A leucine on a loop of bacterial guanylate kinase sits where both helices of a 64-residue minibinder meet the enzyme. The kinase is our target, and around that leucine it offers a mix of hydrophobic side chains, charged groups and accessible backbone.

Target sequence: MSKLVLIVGPSGSGKGTVIEELKKRHPEFVYPVSCTTRAPREGEIPGTTYSYISEEDFKKGIESGEFLEWAEVHKQSYYGTLKKPILEALESGKTVVREVDIQGFKSIKNIFLKEQLLSIFLISSLDELKARILHRGPMSDEELARRMQSATNEMNESVLCDFKVKSPQGKIKEITDEVEKIILS

Starting binder: PPLTDADLEFDAENDEVVEARYRDLRRRLAALDPGDRAPVANGERILRRFMLIVAFARLARARR

A model of the two together, with the target as the first chain:
């Protein structure tokens, strides 16, 4: 039966890396692209990394109900998940795989029947999350503390997901093997 | 009995009706002869459409 698979976890938990590995193994799954109002960064490809749209169009989409979930980040940019590509893929019998944080999961979880939704939380130690966050670049002690508090809160809410998968650094193939096994079971 | 489009006529805003209809459709689909491809394929189509109708109703309710 077709399913919406949500890969859930805090920033730095390896969600995107697992998705990229899954794309290599299962190009037949559907991987919806998020919409954002921020400008593309160097190396990002419109339509592949994100769908880049204006704030005006995003707000129109909010009012006309085009998003399954959306958020404003740092009062600067909007991010959202369009409902139509997901619903069409599910109606055609395809597996849909999407990364979300815990708030995105909470927004989505009551829209779909439990049997249509599969949620997998990537569990990391706080030390591993800190290392991954700092690897992206330097940040103030205050911003690191905010990110670590947010990560701790999300990890405590992992009980809301159907499955938990350990996500240690350097083990992407093993992590993806476990995720794939859950999706295909 | 095999699933039909009549099964898509239900109160999608009533969670108890949705849950009961879902269980019934799943049971009836599982009872079909798996070698009888056309009724199985149609039943799978009906079940997917059922779930879409439920999702649209829940999104509409959340906006109200």
């Amino acid at each position: 039966m077709s399913k919406l698979v949500l890969i859930v976890g805090p920033s730095g938990s390896g969600k995107g890396t697992v998705i990229e590995e899954l794309k290599k193994r299962h190009p037949e799954f559907v991987y919806p692209v998020s919409c954002t109002t921020r400008a593309p960064r160097e190396g990002e490809i419109p339509g592949t990394t994100y769908s880049y749209i204006s704030e005006e169009d995003f707000k129109k989409g909010i009012e006309s109900g085009e998003f399954l979930e959306w958020a404003e980040v740092h009062k600067q940019s909007y991010y959202g998940t369009l409902k139509k590509p997901i619903l069409e893929a599910l109606e055609s019998g395809k597996t849909v795989v999407r990364e979300v944080d815990i708030q995105g999961f909470k927004s989505i979880k009551n829209i779909f029947l439990k049997e249509q939704l599969l949620s997998i939380f990537l569990i990391s130690s706080l030390d591993e999350l800190k290392a991954r966050i700092l690897h992206r670049g330097p940040m103030s002690d205050e911003e690191l503390a905010r990110r670590m508090q947010s990560a701790t809160n999300e990890m405590n809410e992992s009980v809301l997901c159907d499955f938990k998968v350990k996500s240690p650094q350097g083990k992407i193939k093993e992590i993806t093997d476990e995720v794939e096994k859950i999706i295909l079971s | 009995p095999p699933l039909t489009d009549a099964d898509l006529e239900f109160d999608a805003e009533n969670d108890e009706v949705v849950e009961a209809r879902y269980r019934d459709l799943r049971r009836r689909l599982a009872a079909l002869d798996p070698g009888d491809r056309a009724p199985v394929a149609n039943g799978e189509r009906i079940l997917r459409r059922f779930m879409l109708i439920v999702a649209f109703a829940r999104l509409a309710r959340a906006r109200r």

That leucine is the target's Leu113. The binder reaches it with Tyr22 from its first helix, while its second helix supplies the rest of the interface. Each step makes one mutation in the parent, meaning the best binder so far. None of these binders has been made or assayed; structures and outcomes alike are predictions.

## Step 1: Ala55 to Phe

Does changing Ala55 to Phe gain or lose affinity?

Prediction: It loses a great deal. Ala55, on the second helix, rests against target Phe112, and with phenylalanine there the binder has no reliable placement. The ring probably needs more room than this arrangement allows.

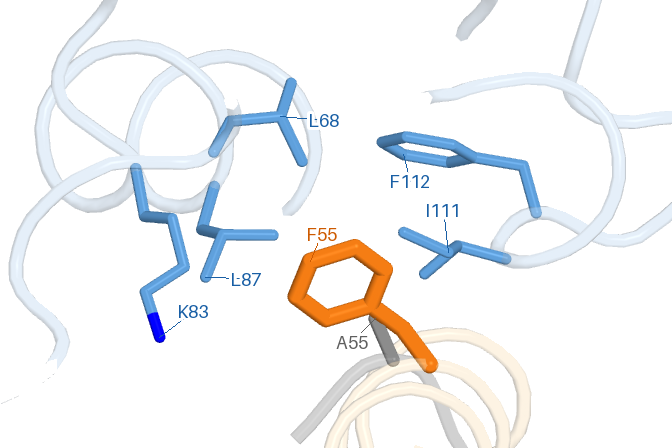
Ala55 to Phe, with the old side chain gray, the new one orange, and target residues including Ile111 and Phe112 blue. Here and below, any dashes link polar atoms that lie close in one sampled model; some don't hold up in repeat predictions, and the text doesn't count them.

## Step 2: Phe56 to Glu

Before we order Phe56 to Glu, does it hurt binding?

Prediction: No, it helps greatly. Phe56 lies against target Leu87; glutamate keeps that contact and adds a salt bridge to target Lys83, which binder Leu59 now also touches. The gain could come from the charge pair or from shedding an aromatic ring at a partly polar spot. This variant becomes the parent.

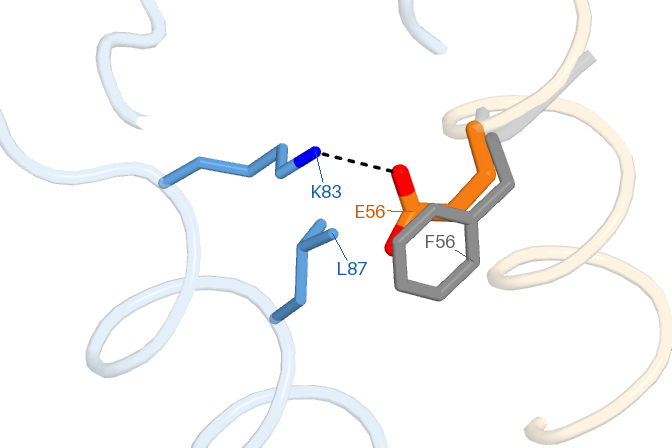
Phe56 to Glu beside target Lys83 and Leu87.

## Step 3: Met51 to Phe

Should the Met51 to Phe variant bind worse than the parent?

Prediction: No, about the same. Either side chain meets target Met1, Leu113 and Gln116, suggesting that another hydrophobic group can serve here. On the binder's first helix, Val18 replaces Tyr22 against Leu113. Met51 stays.

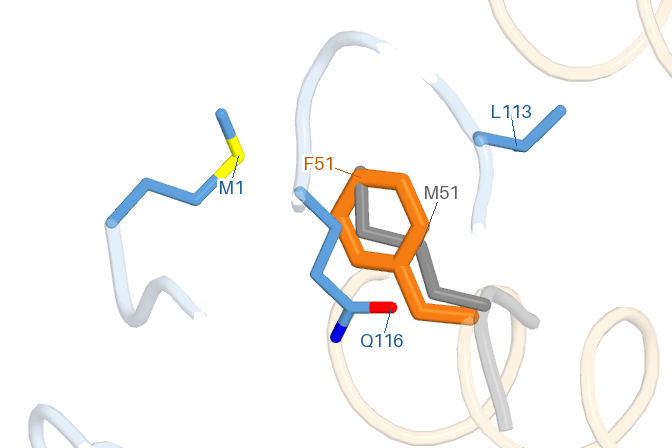
Met51 to Phe among target Met1, Leu113 and Gln116.

## Step 4: Tyr22 to Val

What does Tyr22 to Val do to affinity?

Prediction: It lowers it sharply. Tyrosine spans target Leu113 and Glu115, and the valine variant yields no convincing complex. This parent seems to depend on the longer reach from its first helix.

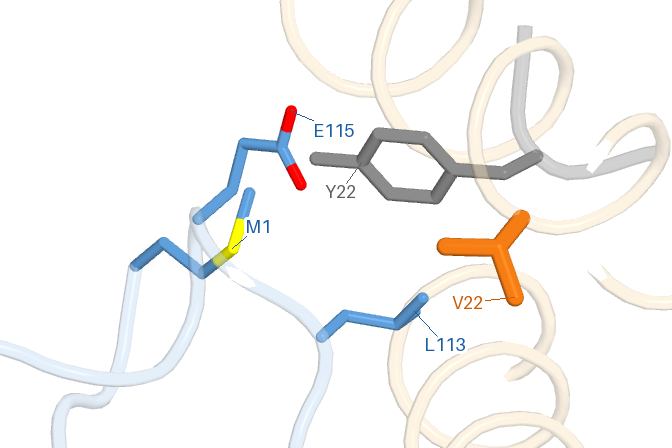
Tyr22 to Val, overlaid on the parent's pose, near target Leu113 and Glu115.

## Step 5: Arg26 to Val

Is affinity gained or lost with Arg26 to Val?

Prediction: Neither; it is conserved. Arg26, on the first helix, touches target Met1, whereas valine has no lasting partner. That contact appears dispensable, and the parent is unchanged.

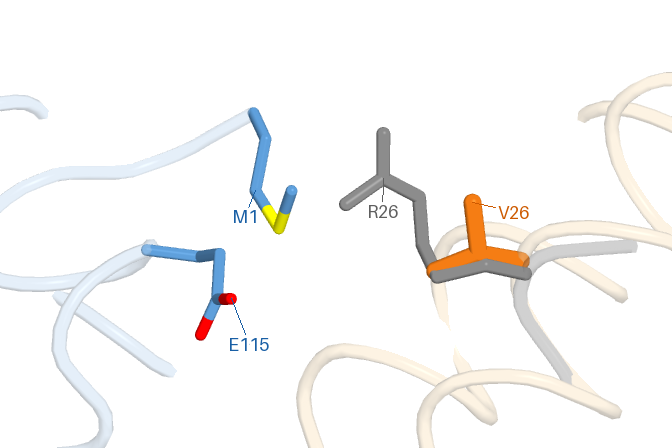
Arg26 to Val near target Met1 and Glu115.

## Step 6: Arg63 to Gln

Would Arg63 to Gln hurt binding?

Prediction: No, it is essentially neutral. Near the binder's C-terminus, Arg63 leans on target Gly65 and hydrogen-bonds to the backbone of target Phe67. Glutamine keeps only the hydrogen bond, so the positive charge looks unnecessary.

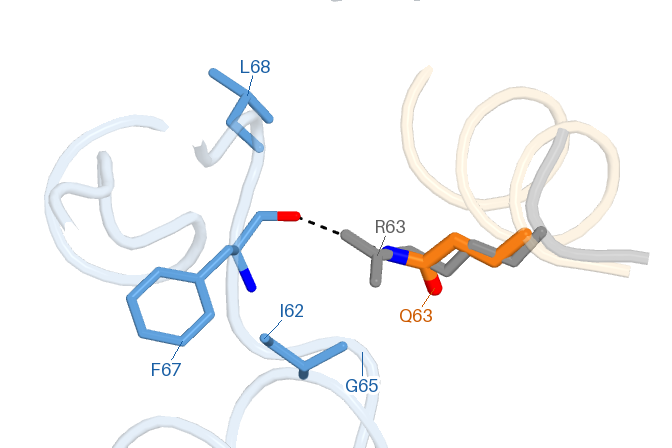
Arg63 to Gln beside target Gly65 and Phe67.

## Step 7: Arg26 to Trp

Should we expect weaker binding from Arg26 to Trp?

Prediction: Yes, weaker than the parent. Tryptophan only grazes target Met1, which trades its contact with binder Met51 for one with binder Leu47. Since valine is tolerated, the bulky ring is a likelier cause than the missing arginine.

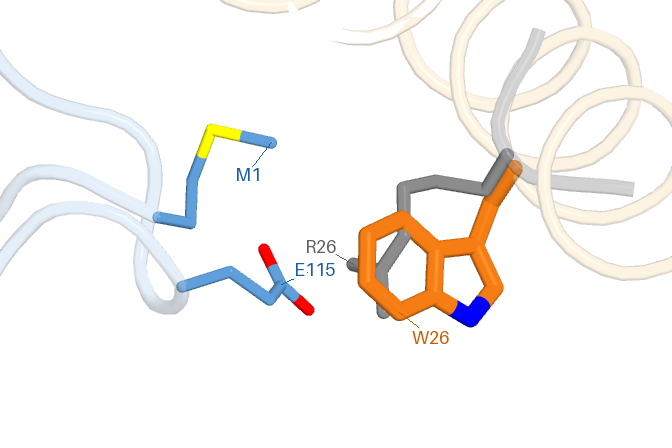
Arg26 to Trp near target Met1 and Glu115.

## Step 8: Arg63 to Met

How does Arg63 to Met affect affinity?

Prediction: Affinity holds steady. Methionine stays against target Gly65 but gives up the bond to the Phe67 backbone, the reverse of glutamine's trade. Neither contact seems essential by itself, and Arg63 remains.

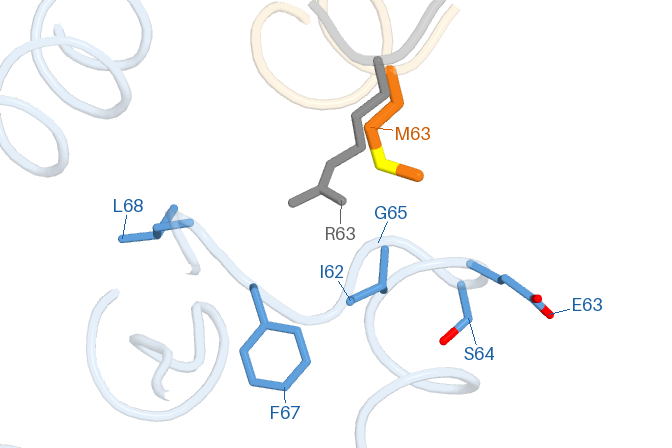
Arg63 to Met beside target Glu63, Gly65 and Phe67.

## Step 9: Arg58 to Lys

Does the binder gain or lose affinity with Arg58 to Lys?

Prediction: It loses affinity. Arg58 lies along target Ile111 and hydrogen-bonds to the backbone of target Phe112; lysine keeps only the packing. Binder Phe50 also leaves target Leu113, while binder Arg63 bonds to the target's Gly65 backbone and nears its like-charged Lys83. Charge alone apparently cannot replace arginine's branched hydrogen-bonding tip.

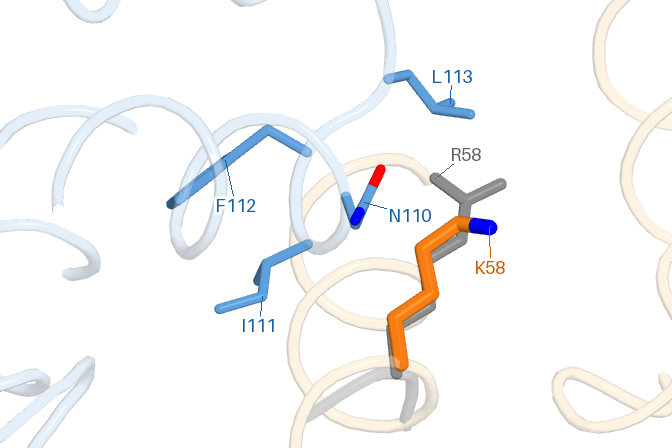
Arg58 to Lys beside target Ile111 and Phe112.

## Step 10: Arg58 to Ile

If we order Arg58 to Ile, will binding suffer?

Prediction: Yes, badly. Where arginine reaches target Ile111 and the Phe112 backbone, isoleucine leaves the binder without a dependable pose. A short, branched hydrocarbon presumably lacks both the reach and the hydrogen-bond donors.

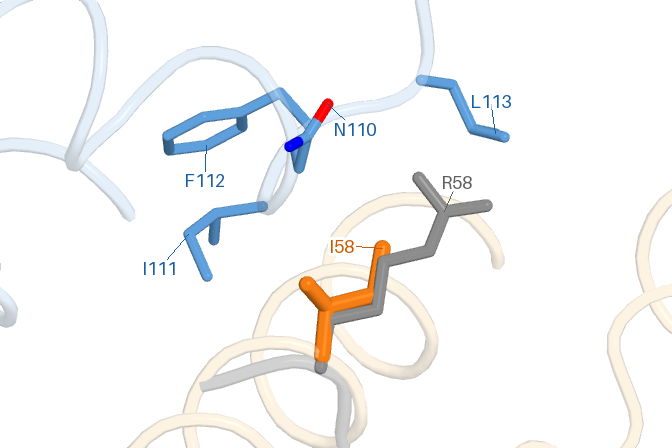
Arg58 to Ile, overlaid on the parent's pose, near target Ile111 and Phe112.

## Step 11: Ala55 to Trp

Should Ala55 to Trp bind worse than the parent?

Prediction: Yes, worse. Beyond alanine's partner Phe112, tryptophan reaches target Leu68, Lys83, Ile86, Leu87 and Ile111, but the binder shifts. Its Glu19 meets target Leu113 and Lys114, while its Arg48 and Arg49 lose their respective backbone hydrogen bond and salt bridge to target Glu91. Making room for the ring seems to cost more than the new packing repays.

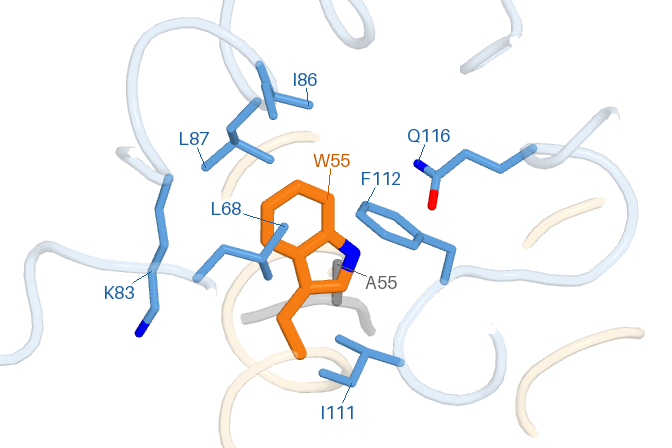
Ala55 to Trp among target Leu68, Lys83, Ile86, Leu87, Ile111 and Phe112.

## Step 12: Glu56 to Gln

What happens to affinity with Glu56 to Gln?

Prediction: Nothing meaningful. The salt bridge to target Lys83 disappears, and glutamine only brushes target Leu87. This suggests that the gain in step 2 owes more to replacing phenylalanine with a polar residue than to pairing charges. Glu56 stays.

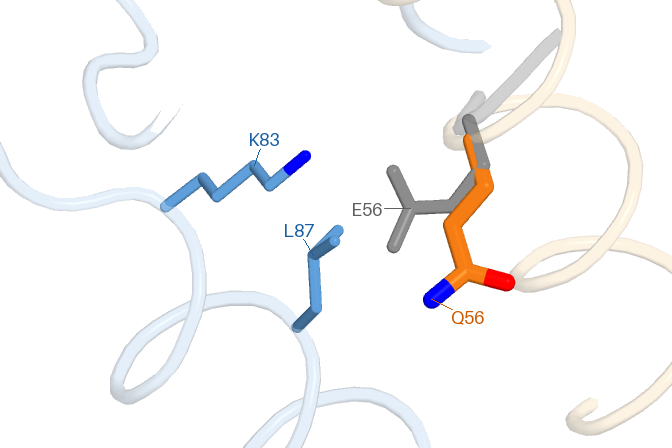
Glu56 to Gln beside target Lys83 and Leu87.

## Step 13: Arg58 to Val

Do we gain or lose affinity with Arg58 to Val?

Prediction: We lose heavily. Arginine's hold on target Ile111 and Phe112 gives way to an uncertain placement. As with isoleucine, a short, beta-branched residue probably suits neither this surface nor the binder's helix.

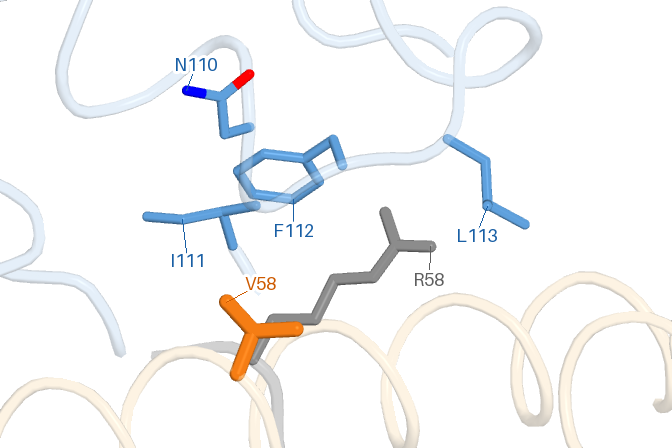
Arg58 to Val, overlaid on the parent's pose, near target Ile111 and Phe112.

## Step 14: Leu52 to Val

Does Leu52 to Val hurt binding?

Prediction: No, it helps. Both residues sit against target Leu87 and Glu91, but binder Arg49 now packs against Glu91 as well as pairing with its charge. The smaller side chain may let that pair settle closer, though the contacts offer only a hint. Val52 is carried forward.

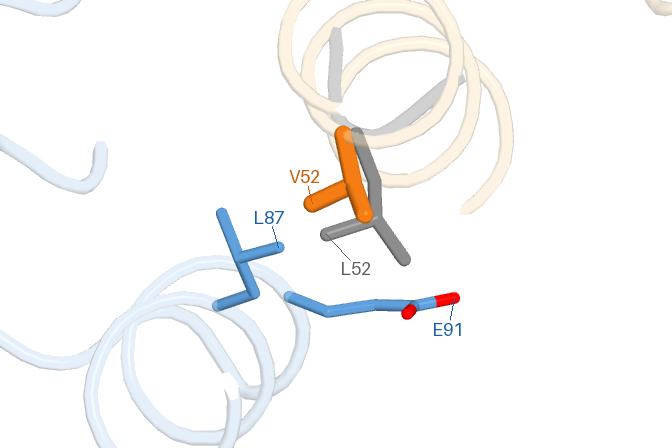
Leu52 to Val beside target Leu87 and Glu91.

## Step 15: Met51 to Leu

Should Met51 to Leu bind worse than our new parent?

Prediction: No, about equally. Leucine keeps target Leu113 and Gln116 but lets go of Met1 and Glu115. Binder Val18 replaces Phe50 against Leu113, and binder Arg49 loses its packing with target Glu91, so that packing is unlikely to explain step 14 alone. We keep Met51.

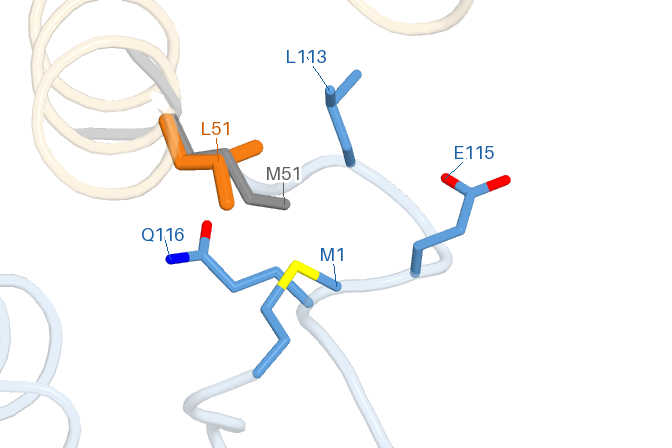
Met51 to Leu among target Met1, Leu113, Glu115 and Gln116.

## Step 16: Leu59 to His

What does Leu59 to His do to affinity?

Prediction: It raises it. Histidine retains leucine's contacts with target Leu68, Lys83 and Ile111, adds Gly65, and hydrogen-bonds to Lys83 and the Phe67 backbone. A ring that both packs and bonds plausibly suits this partly polar hollow. His59 joins the parent.

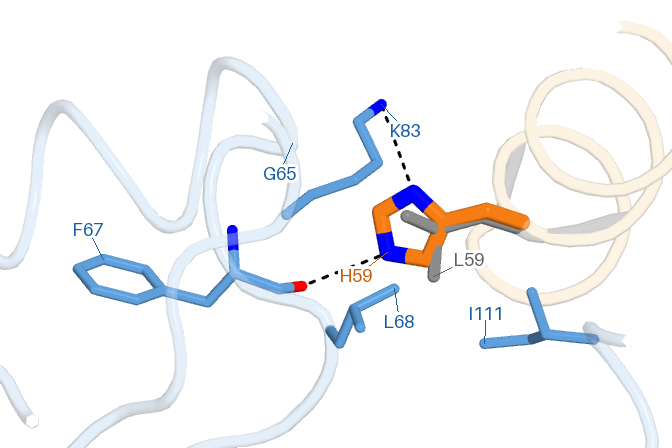
Leu59 to His among target Gly65, Phe67, Leu68, Lys83 and Ile111.

## Step 17: Arg49 to Asn

Does Arg49 to Asn gain or lose affinity?

Prediction: It loses a lot. Arg49 packs against target Glu91 and forms a salt bridge with it, whereas the short, neutral asparagine hardly reaches it. Losing that pairing is the likely cause, and a new contact between binder Ala55 and target Ile111 does not compensate.

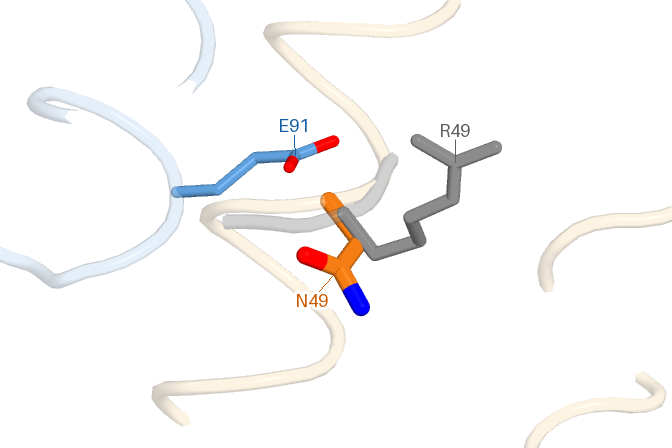
Arg49 to Asn beside target Glu91.

## Step 18: Tyr22 to Val

In the present parent, does Tyr22 to Val hurt binding?

Prediction: No, here it is essentially neutral. Valine keeps target Leu113 but loses Glu115, which binder Arg26 picks up. Binder Val18 also meets Leu113 as Met51 leaves it. The contrast with step 4 suggests that Val52 and His59, whose roles we cannot separate here, make the tyrosine less necessary. Tyr22 stays.

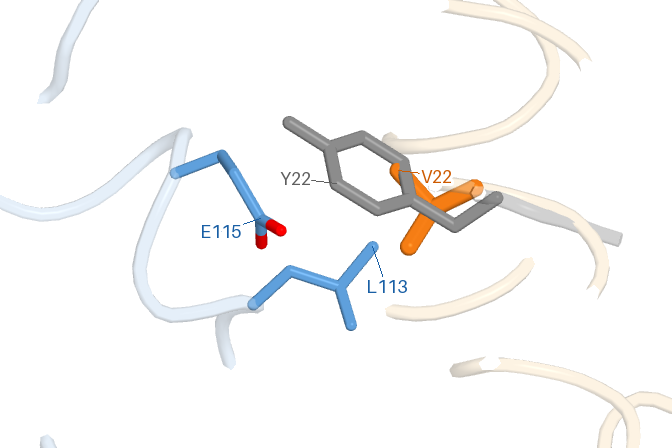
Tyr22 to Val beside target Leu113 and Glu115.

## What the target wants

The best design combines Phe56 to Glu, Leu52 to Val and Leu59 to His. It is predicted to bind far better than the start, with a confidently modelled interface.

Final binder: PPLTDADLEFDAENDEVVEARYRDLRRRLAALDPGDRAPVANGERILRRFMVIVAEARHARARR

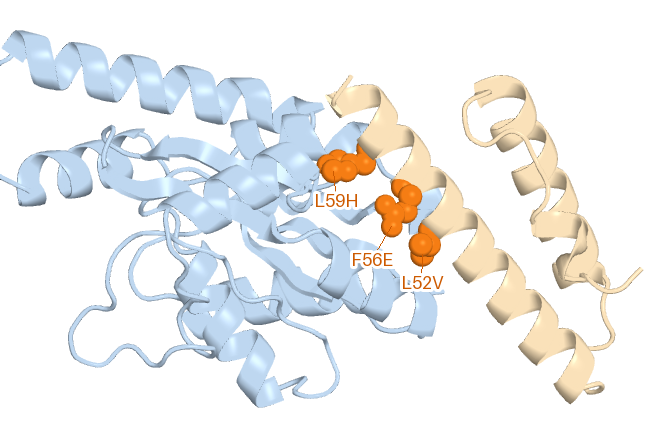
The final complex, with the target pale blue, the binder pale orange, and side chains that differ from the start as orange spheres.

The predictions favor a second helix anchored by two arginines: Arg49 paired with target Glu91, and Arg58 along target Ile111. They also favor a small residue at binder position 55 against target Phe112, a compact valine at 52 and a polar residue at 56 beside target Leu87, and a histidine at 59 that bonds to the target's Lys83 and Phe67 backbone.

Binder position 51 accepts several hydrophobic side chains against target Leu113, and 63 tolerates losing its charge. Position 22 tolerates valine only in the parent carrying Val52 and His59. To preserve predicted affinity, avoid large aromatic rings at binder positions 26, 55 and 56, and avoid shortening Arg49 or Arg58, where even lysine at 58 falls short.